The target is peptidyl-tRNA hydrolase: MKQVIVVRSDLEMSKGKIAAQVAHASVIAAFEAYYNHREWFNEWWNSGQKKIVVKVRGEEELVKIYMEAISNGLPASIVRDAGLTELPPGTITAVAIGPAPDDRVDKLTGGLKLL

The starting binder is a nanobody, numbered sequentially along its chain: QVQLVESGGGLVQAGGSLRLSCAASGRTSHLQDTGWFRQAQGKEREFVATIRRIFSPTYYTNSVKGRFTISRDDATNTVYLQMNSLKPEDTAIYYCAATNVYSPDNPELEELYDYWGQGTQVTVSS

Predicted starting complex, target first:
Amino acid sequence: MKQVIVVRSDLEMSKGKIAAQVAHASVIAAFEAYYNHREWFNEWWNSGQKKIVVKVRGEEELVKIYMEAISNGLPASIVRDAGLTELPPGTITAVAIGPAPDDRVDKLTGGLKLL
Amino acid sequence: QVQLVESGGGLVQAGGSLRLSCAASGRTSHLQDTGWFRQAQGKEREFVATIRRIFSPTYYTNSVKGRFTISRDDATNTVYLQMNSLKPEDTAIYYCAATNVYSPDNPELEELYDYWGQGTQVTVSS
């Protein structure tokens, strides 16, 4: 079981802002699994909550990954930033996939580079 | 795709009550926020209320607090706005709005909502 969090490499975010966006995405996706895939959540929770952070070049790739996760019935979240003065309000910043079986998450995210 | 259909609008006397319904259909399983905005003639659309998916927290604009109650029925994918103690200034077109996207800060900004209904008229007479 793992969760993969996908961030954008085309945005200028501080390390702290990136970490906060990852955290938002991670928590919301975990609650999706808690309500809709309790067995996956329980295994992931009890085995150390493995998380991997990867990157994509822009919003289009990020939204595509989210839509594919939803279409495949995976726990997923998509997050906006509301606090950066340099970004338009409602800028999409991160997606989380899982917790879910490793092979299911890897089909969507296995080709992406680590952050 | 998510489709939103409002119902329950109409004409009511001041002090009266109405219950608006917003039925959601399509890919509704990941809606994060569902809420209500309103637009009076000649004015900009304004936030009224929203309910979030996780733990169902609710948010209201100050002018409706204590009078309006937002709620959700997950079995029917319907969000309700119970409007009590209605005033003439509540007269507006009421729009249901929803989004899949989690926003950590303020659910009151209309640009954060991706799906919109056609609106239902509420008219409060004196």

All structures and binding effects here are computed rather than measured, and may be mistaken.

## Variant 1: Glu111→Tyr

In the nanobody's CDR3 loop, Glu111 only grazes the target's Arg80. What does Glu111→Tyr do?

It is predicted to be harmless but no help, so the starting design remains the running best. The tyrosine lies against the target's Pro89 and Gly90 and hydrogen-bonds to the backbone of Ala82, while its own backbone bonds to Arg80. These added contacts bring no evident benefit here.

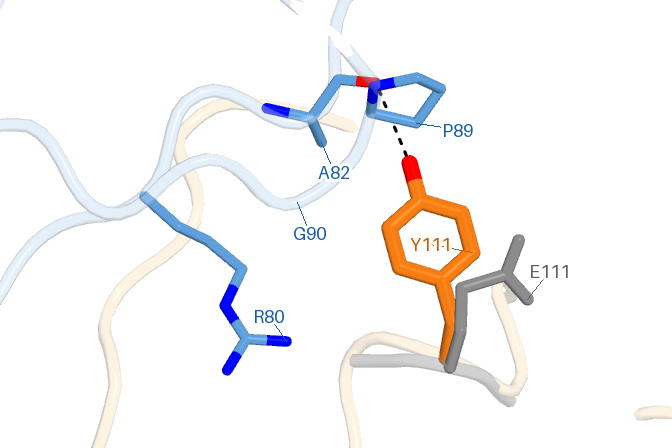
Glu111→Tyr near the target's Arg80, Ala82, Pro89 and Gly90, with the old side chain gray, the new one orange and target residues blue. The close-ups each come from a single predicted structure, whose polar contacts are dashed; the discussion ignores those that don't recur across predictions.

## Variant 2: Arg53→Tyr

Arg53 in CDR2 rests against the target's helical Glu32 and forms a salt bridge with it. How does Arg53→Tyr compare?

The score hardly moves, and the running best stays. The tyrosine gives up the salt bridge and leans on the target's Tyr35 instead, so aromatic contact may make up for the lost charge pair.

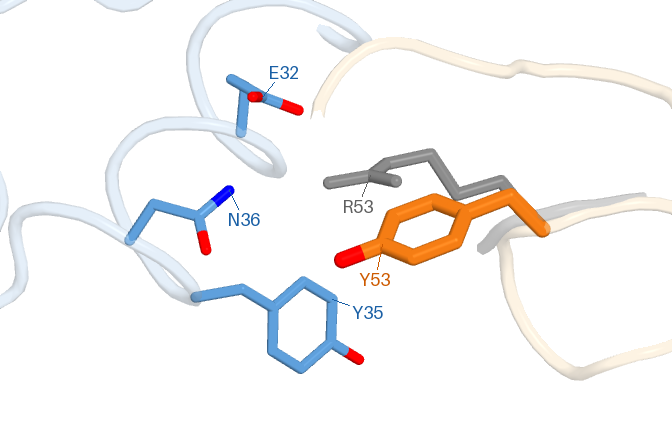
Arg53→Tyr with the target's Glu32, Tyr35 and Asn36.

## Variant 3: Val101→Phe

Val101 in CDR3 sits against a target strand, at Ile78, Val79 and Arg80. What follows from Val101→Phe?

This variant is superior by the score and becomes the running best. The phenylalanine keeps Ile78 and Arg80 and reaches the target's Ile92. Nearby, the binder's Ser103 gains a hydrogen bond to the Arg80 backbone, while neither position 101 nor Tyr102 still rests on Val79. A longer hydrophobic side chain probably covers the two isoleucines more fully.

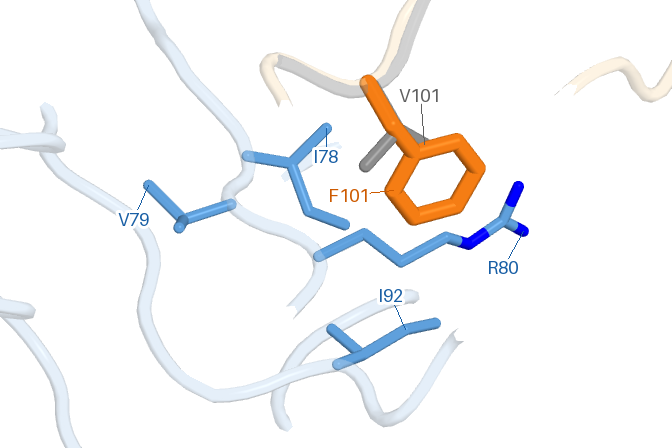
Val101→Phe with the target's Ile78, Val79, Arg80 and Ile92.

## Variant 4: Asn100→Trp and Ser103→Gly

In CDR3, Asn100 brushes the target's Tyr66 and Ile78, and Ser103 hydrogen-bonds to its Arg80 backbone. How do Asn100→Trp and Ser103→Gly fare together?

The pair brings a predicted loss and is dropped. Tryptophan settles against the target's Tyr66, Met67 and Ile70, but glycine has no hydroxyl to bond with Arg80. The missing bond, a more flexible loop or the bulky ring could each be responsible.

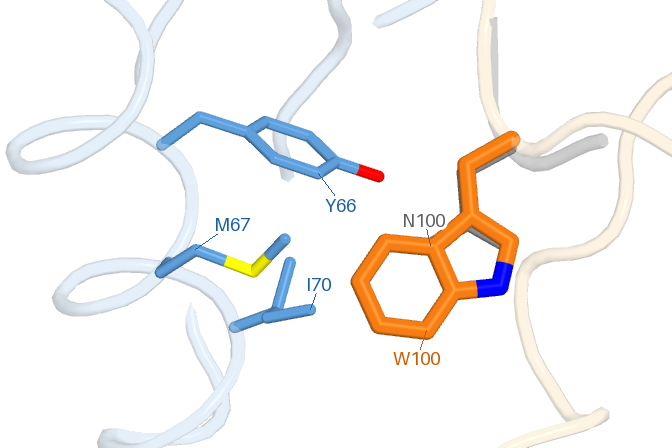
Asn100→Trp with the target's Tyr66, Met67 and Ile70.

## Variant 5: Ile54→Asn

Ile54 in CDR2 nestles against Phe31 and Tyr35 on a target helix. What is the effect of Ile54→Asn?

The mutation is predicted to be harmful and is not kept. Asparagine still meets Phe31 but loses Tyr35. A small polar amide is probably a poor partner for this aromatic surface.

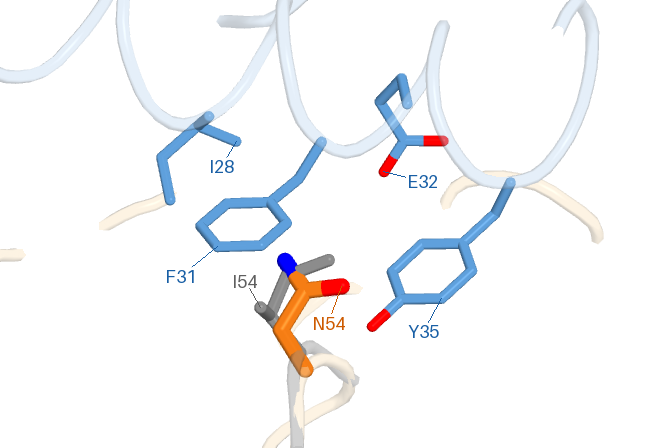
Ile54→Asn with the target's Ile28, Phe31, Glu32 and Tyr35.

## Variant 6: Phe101→Met and Glu111→Tyr

Phe101 contacts the target's Ile78, Arg80 and Ile92, while Glu111 skims Arg80. What happens with Phe101→Met plus Glu111→Tyr?

Together they give a predicted gain, and both enter the running best. Methionine keeps the phenylalanine's partners, and tyrosine covers the target's Ala82, Pro89 and Gly90, bonding to the Ala82 backbone. The tyrosine made no difference in variant 1, but methionine is never tried alone, so the gain could reflect its flexible fit or the combination.

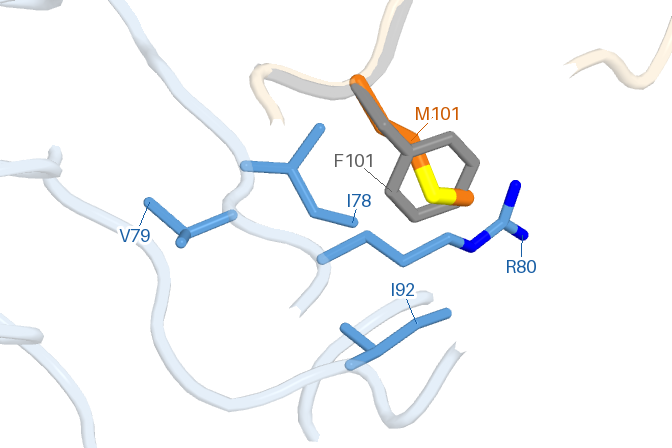
Phe101→Met with the target's Ile78, Val79, Arg80 and Ile92.

## Variant 7: Leu112→Phe

Leu112 in CDR3 lies against the target's Arg80 and hydrogen-bonds to it through its own backbone. Where does Leu112→Phe lead?

It is inferior by the score, so leucine stays. Phenylalanine preserves both interactions and also reaches the target's Ala82 and Gly90. The contacts do not explain the loss, though the ring may crowd a surface that the binder's Tyr111 already occupies.

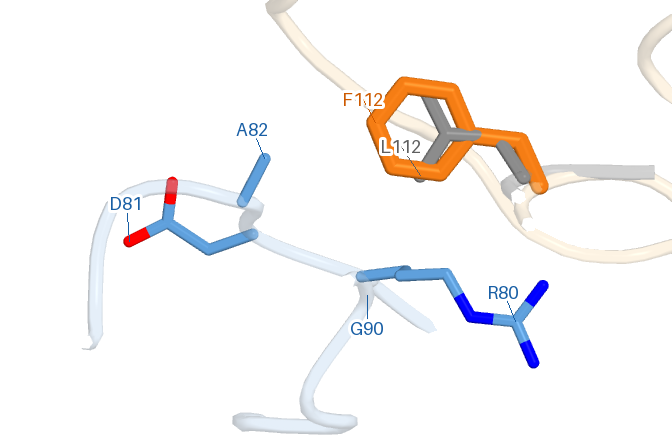
Leu112→Phe with the target's Arg80, Asp81, Ala82 and Gly90.

## Variant 8: His30→Leu

His30 in CDR1 touches Ile70 on a target helix. What comes of His30→Leu?

Predicted binding is about the same, and the running best keeps histidine. Leucine meets the same Ile70, which suggests that either side chain can supply this modest contact.

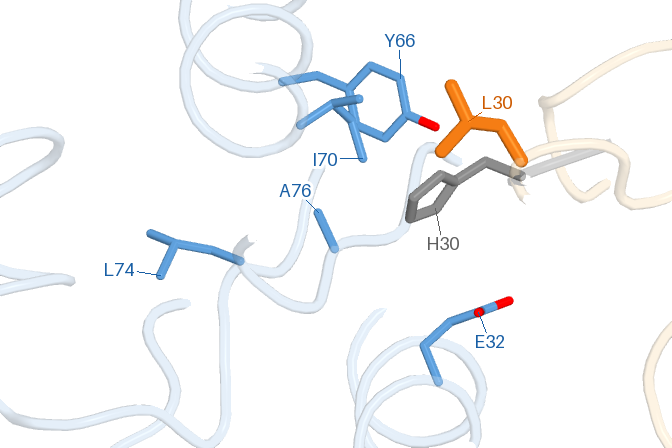
His30→Leu with the target's Glu32, Tyr66, Ile70, Leu74 and Ala76.

## Variant 9: Tyr111→Asp

Tyr111 spreads over the target's Ala82, Pro89 and Gly90 and bonds to the Ala82 backbone. How does Tyr111→Asp perform?

A predicted loss results, and tyrosine is retained. Aspartate gives up those contacts and only grazes the target's Arg80. The ring may matter in the current design, although the similar showing of glutamate and tyrosine in variant 1 suggests that side-chain length or the surrounding residues also count.

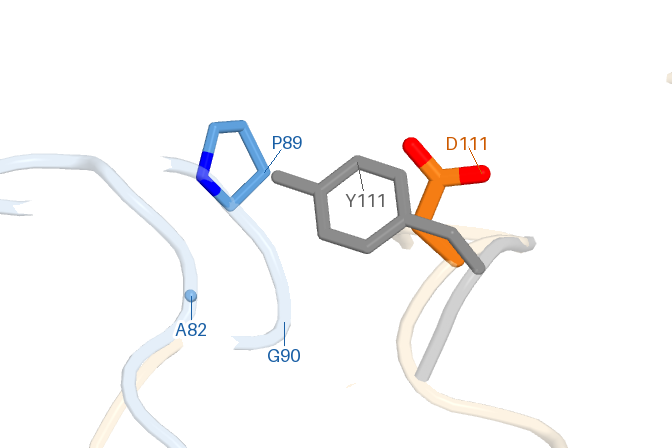
Tyr111→Asp with the target's Ala82, Pro89 and Gly90.

## Variant 10: Ile54→Phe

Ile54 still sits against the target's Phe31 and Tyr35. What does Ile54→Phe change?

It is predicted to be helpful and joins the running best. Phenylalanine holds both aromatic partners and extends to the target's Ile28 and Glu32. Taken with the asparagine result, this suggests that the helix face rewards a broad hydrophobic side chain.

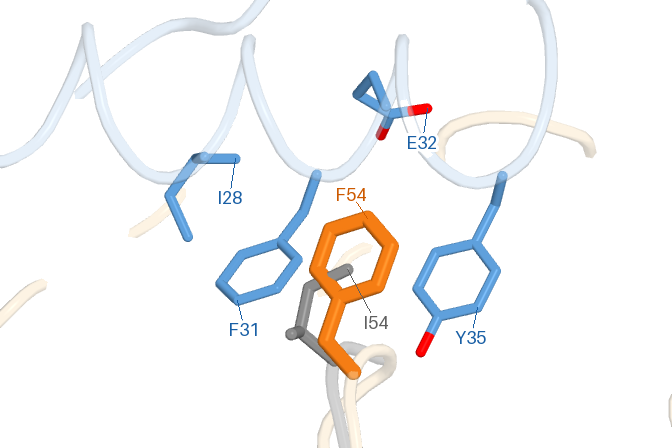
Ile54→Phe with the target's Ile28, Phe31, Glu32 and Tyr35.

## Variant 11: Tyr102→Phe

Tyr102 in CDR3 rests on the target's His24 and Ile28 and forms backbone-to-backbone hydrogen bonds with Ile78 and Arg80. What is the result of Tyr102→Phe?

The mutation is neutral by the score, leaving the running best unchanged. Phenylalanine reproduces all these contacts, so the hydroxyl appears dispensable.

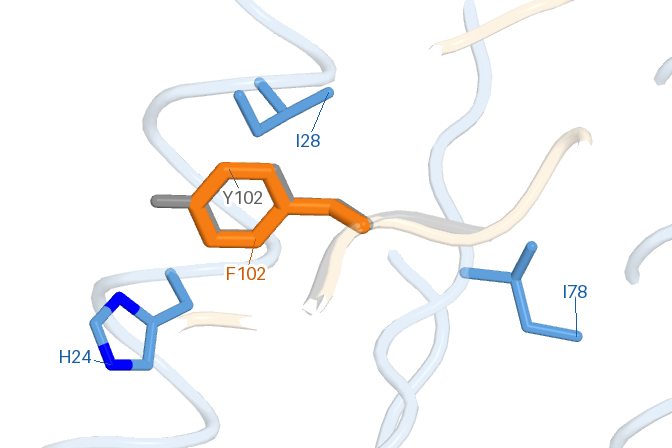
Tyr102→Phe with the target's His24, Ile28 and Ile78.

## Variant 12: Arg53→Lys

Arg53 forms a salt bridge with the target's Glu32. How does Arg53→Lys turn out?

The variant is superior by the score and takes over as the running best. Lysine makes the same salt bridge, so the contacts do not account for the gain. Its slimmer tip might fit more easily beside the binder's new Phe54.

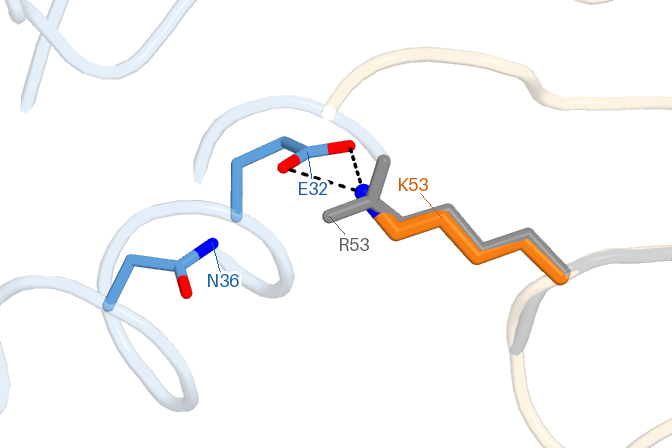
Arg53→Lys with the target's Glu32 and Asn36.

## Variant 13: Tyr102→Glu

The ring of Tyr102 meets the target's His24 and Ile28, and its backbone pairs with Ile78 and Arg80. What about Tyr102→Glu?

This mutation is predicted to be harmful and is discarded. Glutamate keeps those contacts and adds a hydrogen bond to His24, while the binder's Pro104 gains contact with the target's Val79. The cost of burying a charge beside hydrophobic Ile28 probably outweighs these additions.

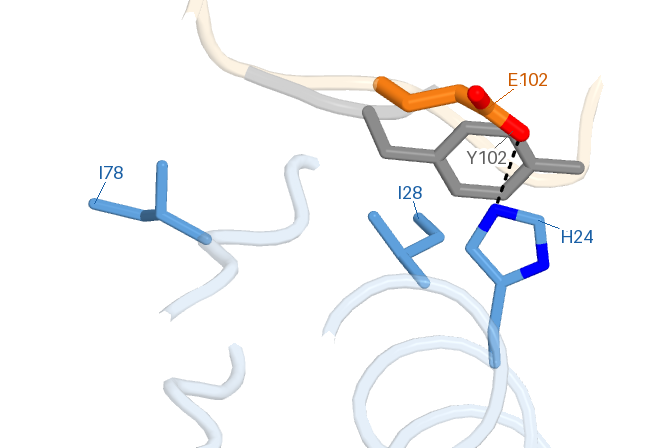
Tyr102→Glu with the target's His24, Ile28 and Ile78.

## Variant 14: Tyr102→Phe

With Lys53 now in the binder, Tyr102 still touches the target's His24 and Ile28 and bonds to the Ile78 and Arg80 backbone. How does Tyr102→Phe fare in this setting?

Again it is predicted to be harmless, with no gain, and tyrosine stays. The contacts are unchanged, supporting the idea that the ring matters more than its hydroxyl.

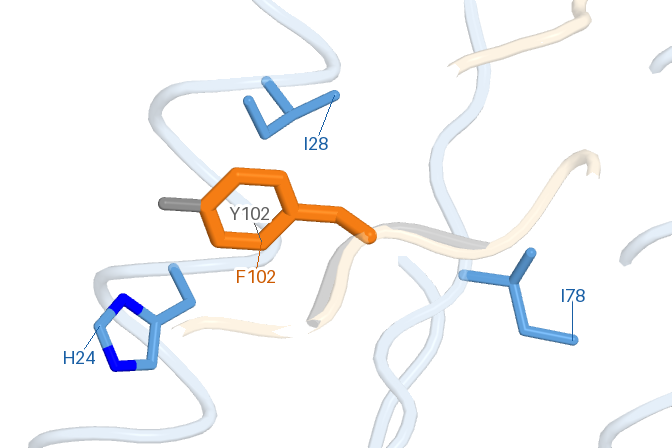
Tyr102→Phe alongside the target's His24, Ile28 and Ile78.

## Variant 15: Tyr102→His and Tyr111→Ser

Tyr102 lies on the target's His24 and Ile28, while Tyr111 covers Ala82, Pro89 and Gly90 and hydrogen-bonds to Arg80 and Ala82. What do Tyr102→His and Tyr111→Ser do together?

The combination is inferior by the score, so both tyrosines remain. Histidine keeps Ile28 and the backbone pairing but loses the target's His24. Serine loses the hydrogen bonds and merely brushes Arg80 and Pro89. Reduced coverage at either site could explain the decline.

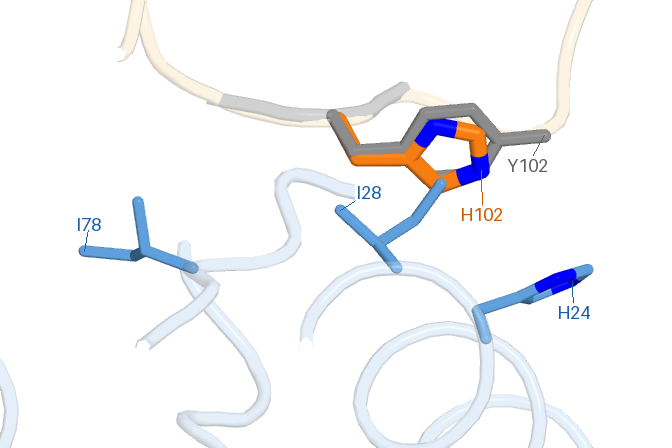
Tyr102→His with the target's His24, Ile28 and Ile78.

## Variant 16: Phe55→Tyr and Asp114→Asn

Phe55 in CDR2 touches the target's Phe31, and Asp114 in CDR3 forms a salt bridge with its Arg80. What follows from Phe55→Tyr with Asp114→Asn?

The outcome is a predicted loss, and neither is carried forward. Tyrosine still meets Phe31, but asparagine has no stable target contact, and the binder's Leu112 loses its backbone bond to Arg80. Removing the charge is the likelier cause, though neither mutation is tested alone.

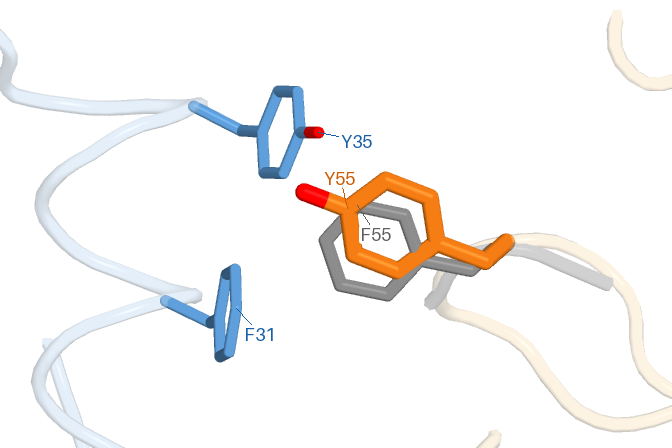
Phe55→Tyr with the target's Phe31 and Tyr35.

## Variant 17: Phe54→Gln and Phe55→Asn

Phe54 spans the target's Ile28, Phe31, Glu32 and Tyr35, and Phe55 adjoins Phe31. How do Phe54→Gln and Phe55→Asn compare with the running best?

They bring a large predicted loss and are rejected. Glutamine retains only Ile28 and Phe31, and asparagine scarcely reaches Phe31. In CDR3, the binder's Tyr111 also loses its backbone bond to the target's Arg80. Replacing both rings with polar amides probably strips away a hydrophobic anchor, though their separate shares are unknown.

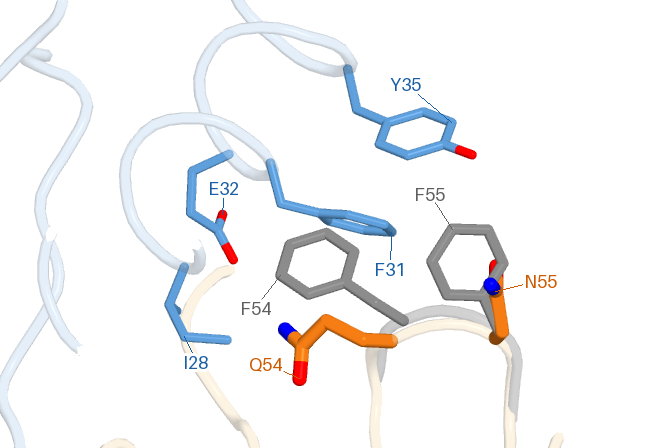
Phe54→Gln and Phe55→Asn with the target's Ile28, Phe31, Glu32 and Tyr35.

## The overall best design

Variant 12 is the overall best, far superior to the start by the score and with a confidently predicted interface. It differs from the start by Arg53→Lys, Ile54→Phe, Val101→Met and Glu111→Tyr.

Its sequence is: QVQLVESGGGLVQAGGSLRLSCAASGRTSHLQDTGWFRQAQGKEREFVATIRKFFSPTYYTNSVKGRFTISRDDATNTVYLQMNSLKPEDTAIYYCAATNMYSPDNPELEYLYDYWGQGTQVTVSS

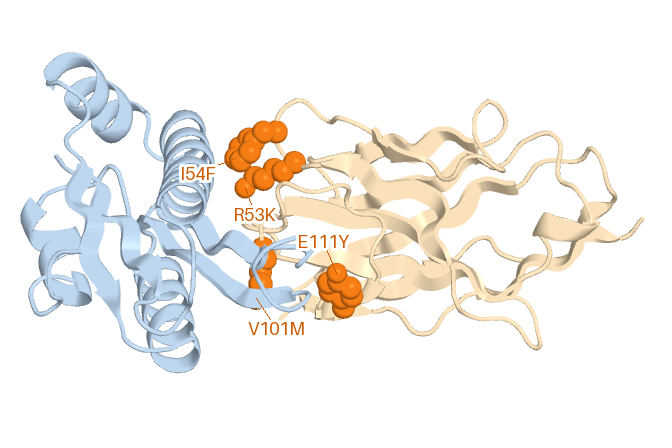
The final complex, with the target pale blue, the binder pale orange and side chains that differ from the start as orange spheres.

## What this target wants

The predictions favor hydrophobic cover for the target helix bearing Ile28, Phe31 and Tyr35, supplied by the binder's Phe54 and Phe55. Lysine is preferred at binder position 53, opposite the target's Glu32, although a salt bridge there does not appear essential.

Along the target's Ile78–Arg80 strand, they favor a long hydrophobic residue at binder position 101 that reaches Ile92, and tyrosine or phenylalanine at 102, with its backbone paired to the strand. Around the target's Arg80, the favored binder keeps Ser103, Leu112 and a negative charge at 114, with Tyr111 over the neighboring Ala82, Pro89 and Gly90. The evidence for Phe55, Ser103 and Asp114 comes only from paired mutations.

The predictions argue against polar amides on the aromatic helix face, glutamate at binder position 102, aspartate at 111 and phenylalanine at 112. Extra contacts alone do not ensure a predicted gain.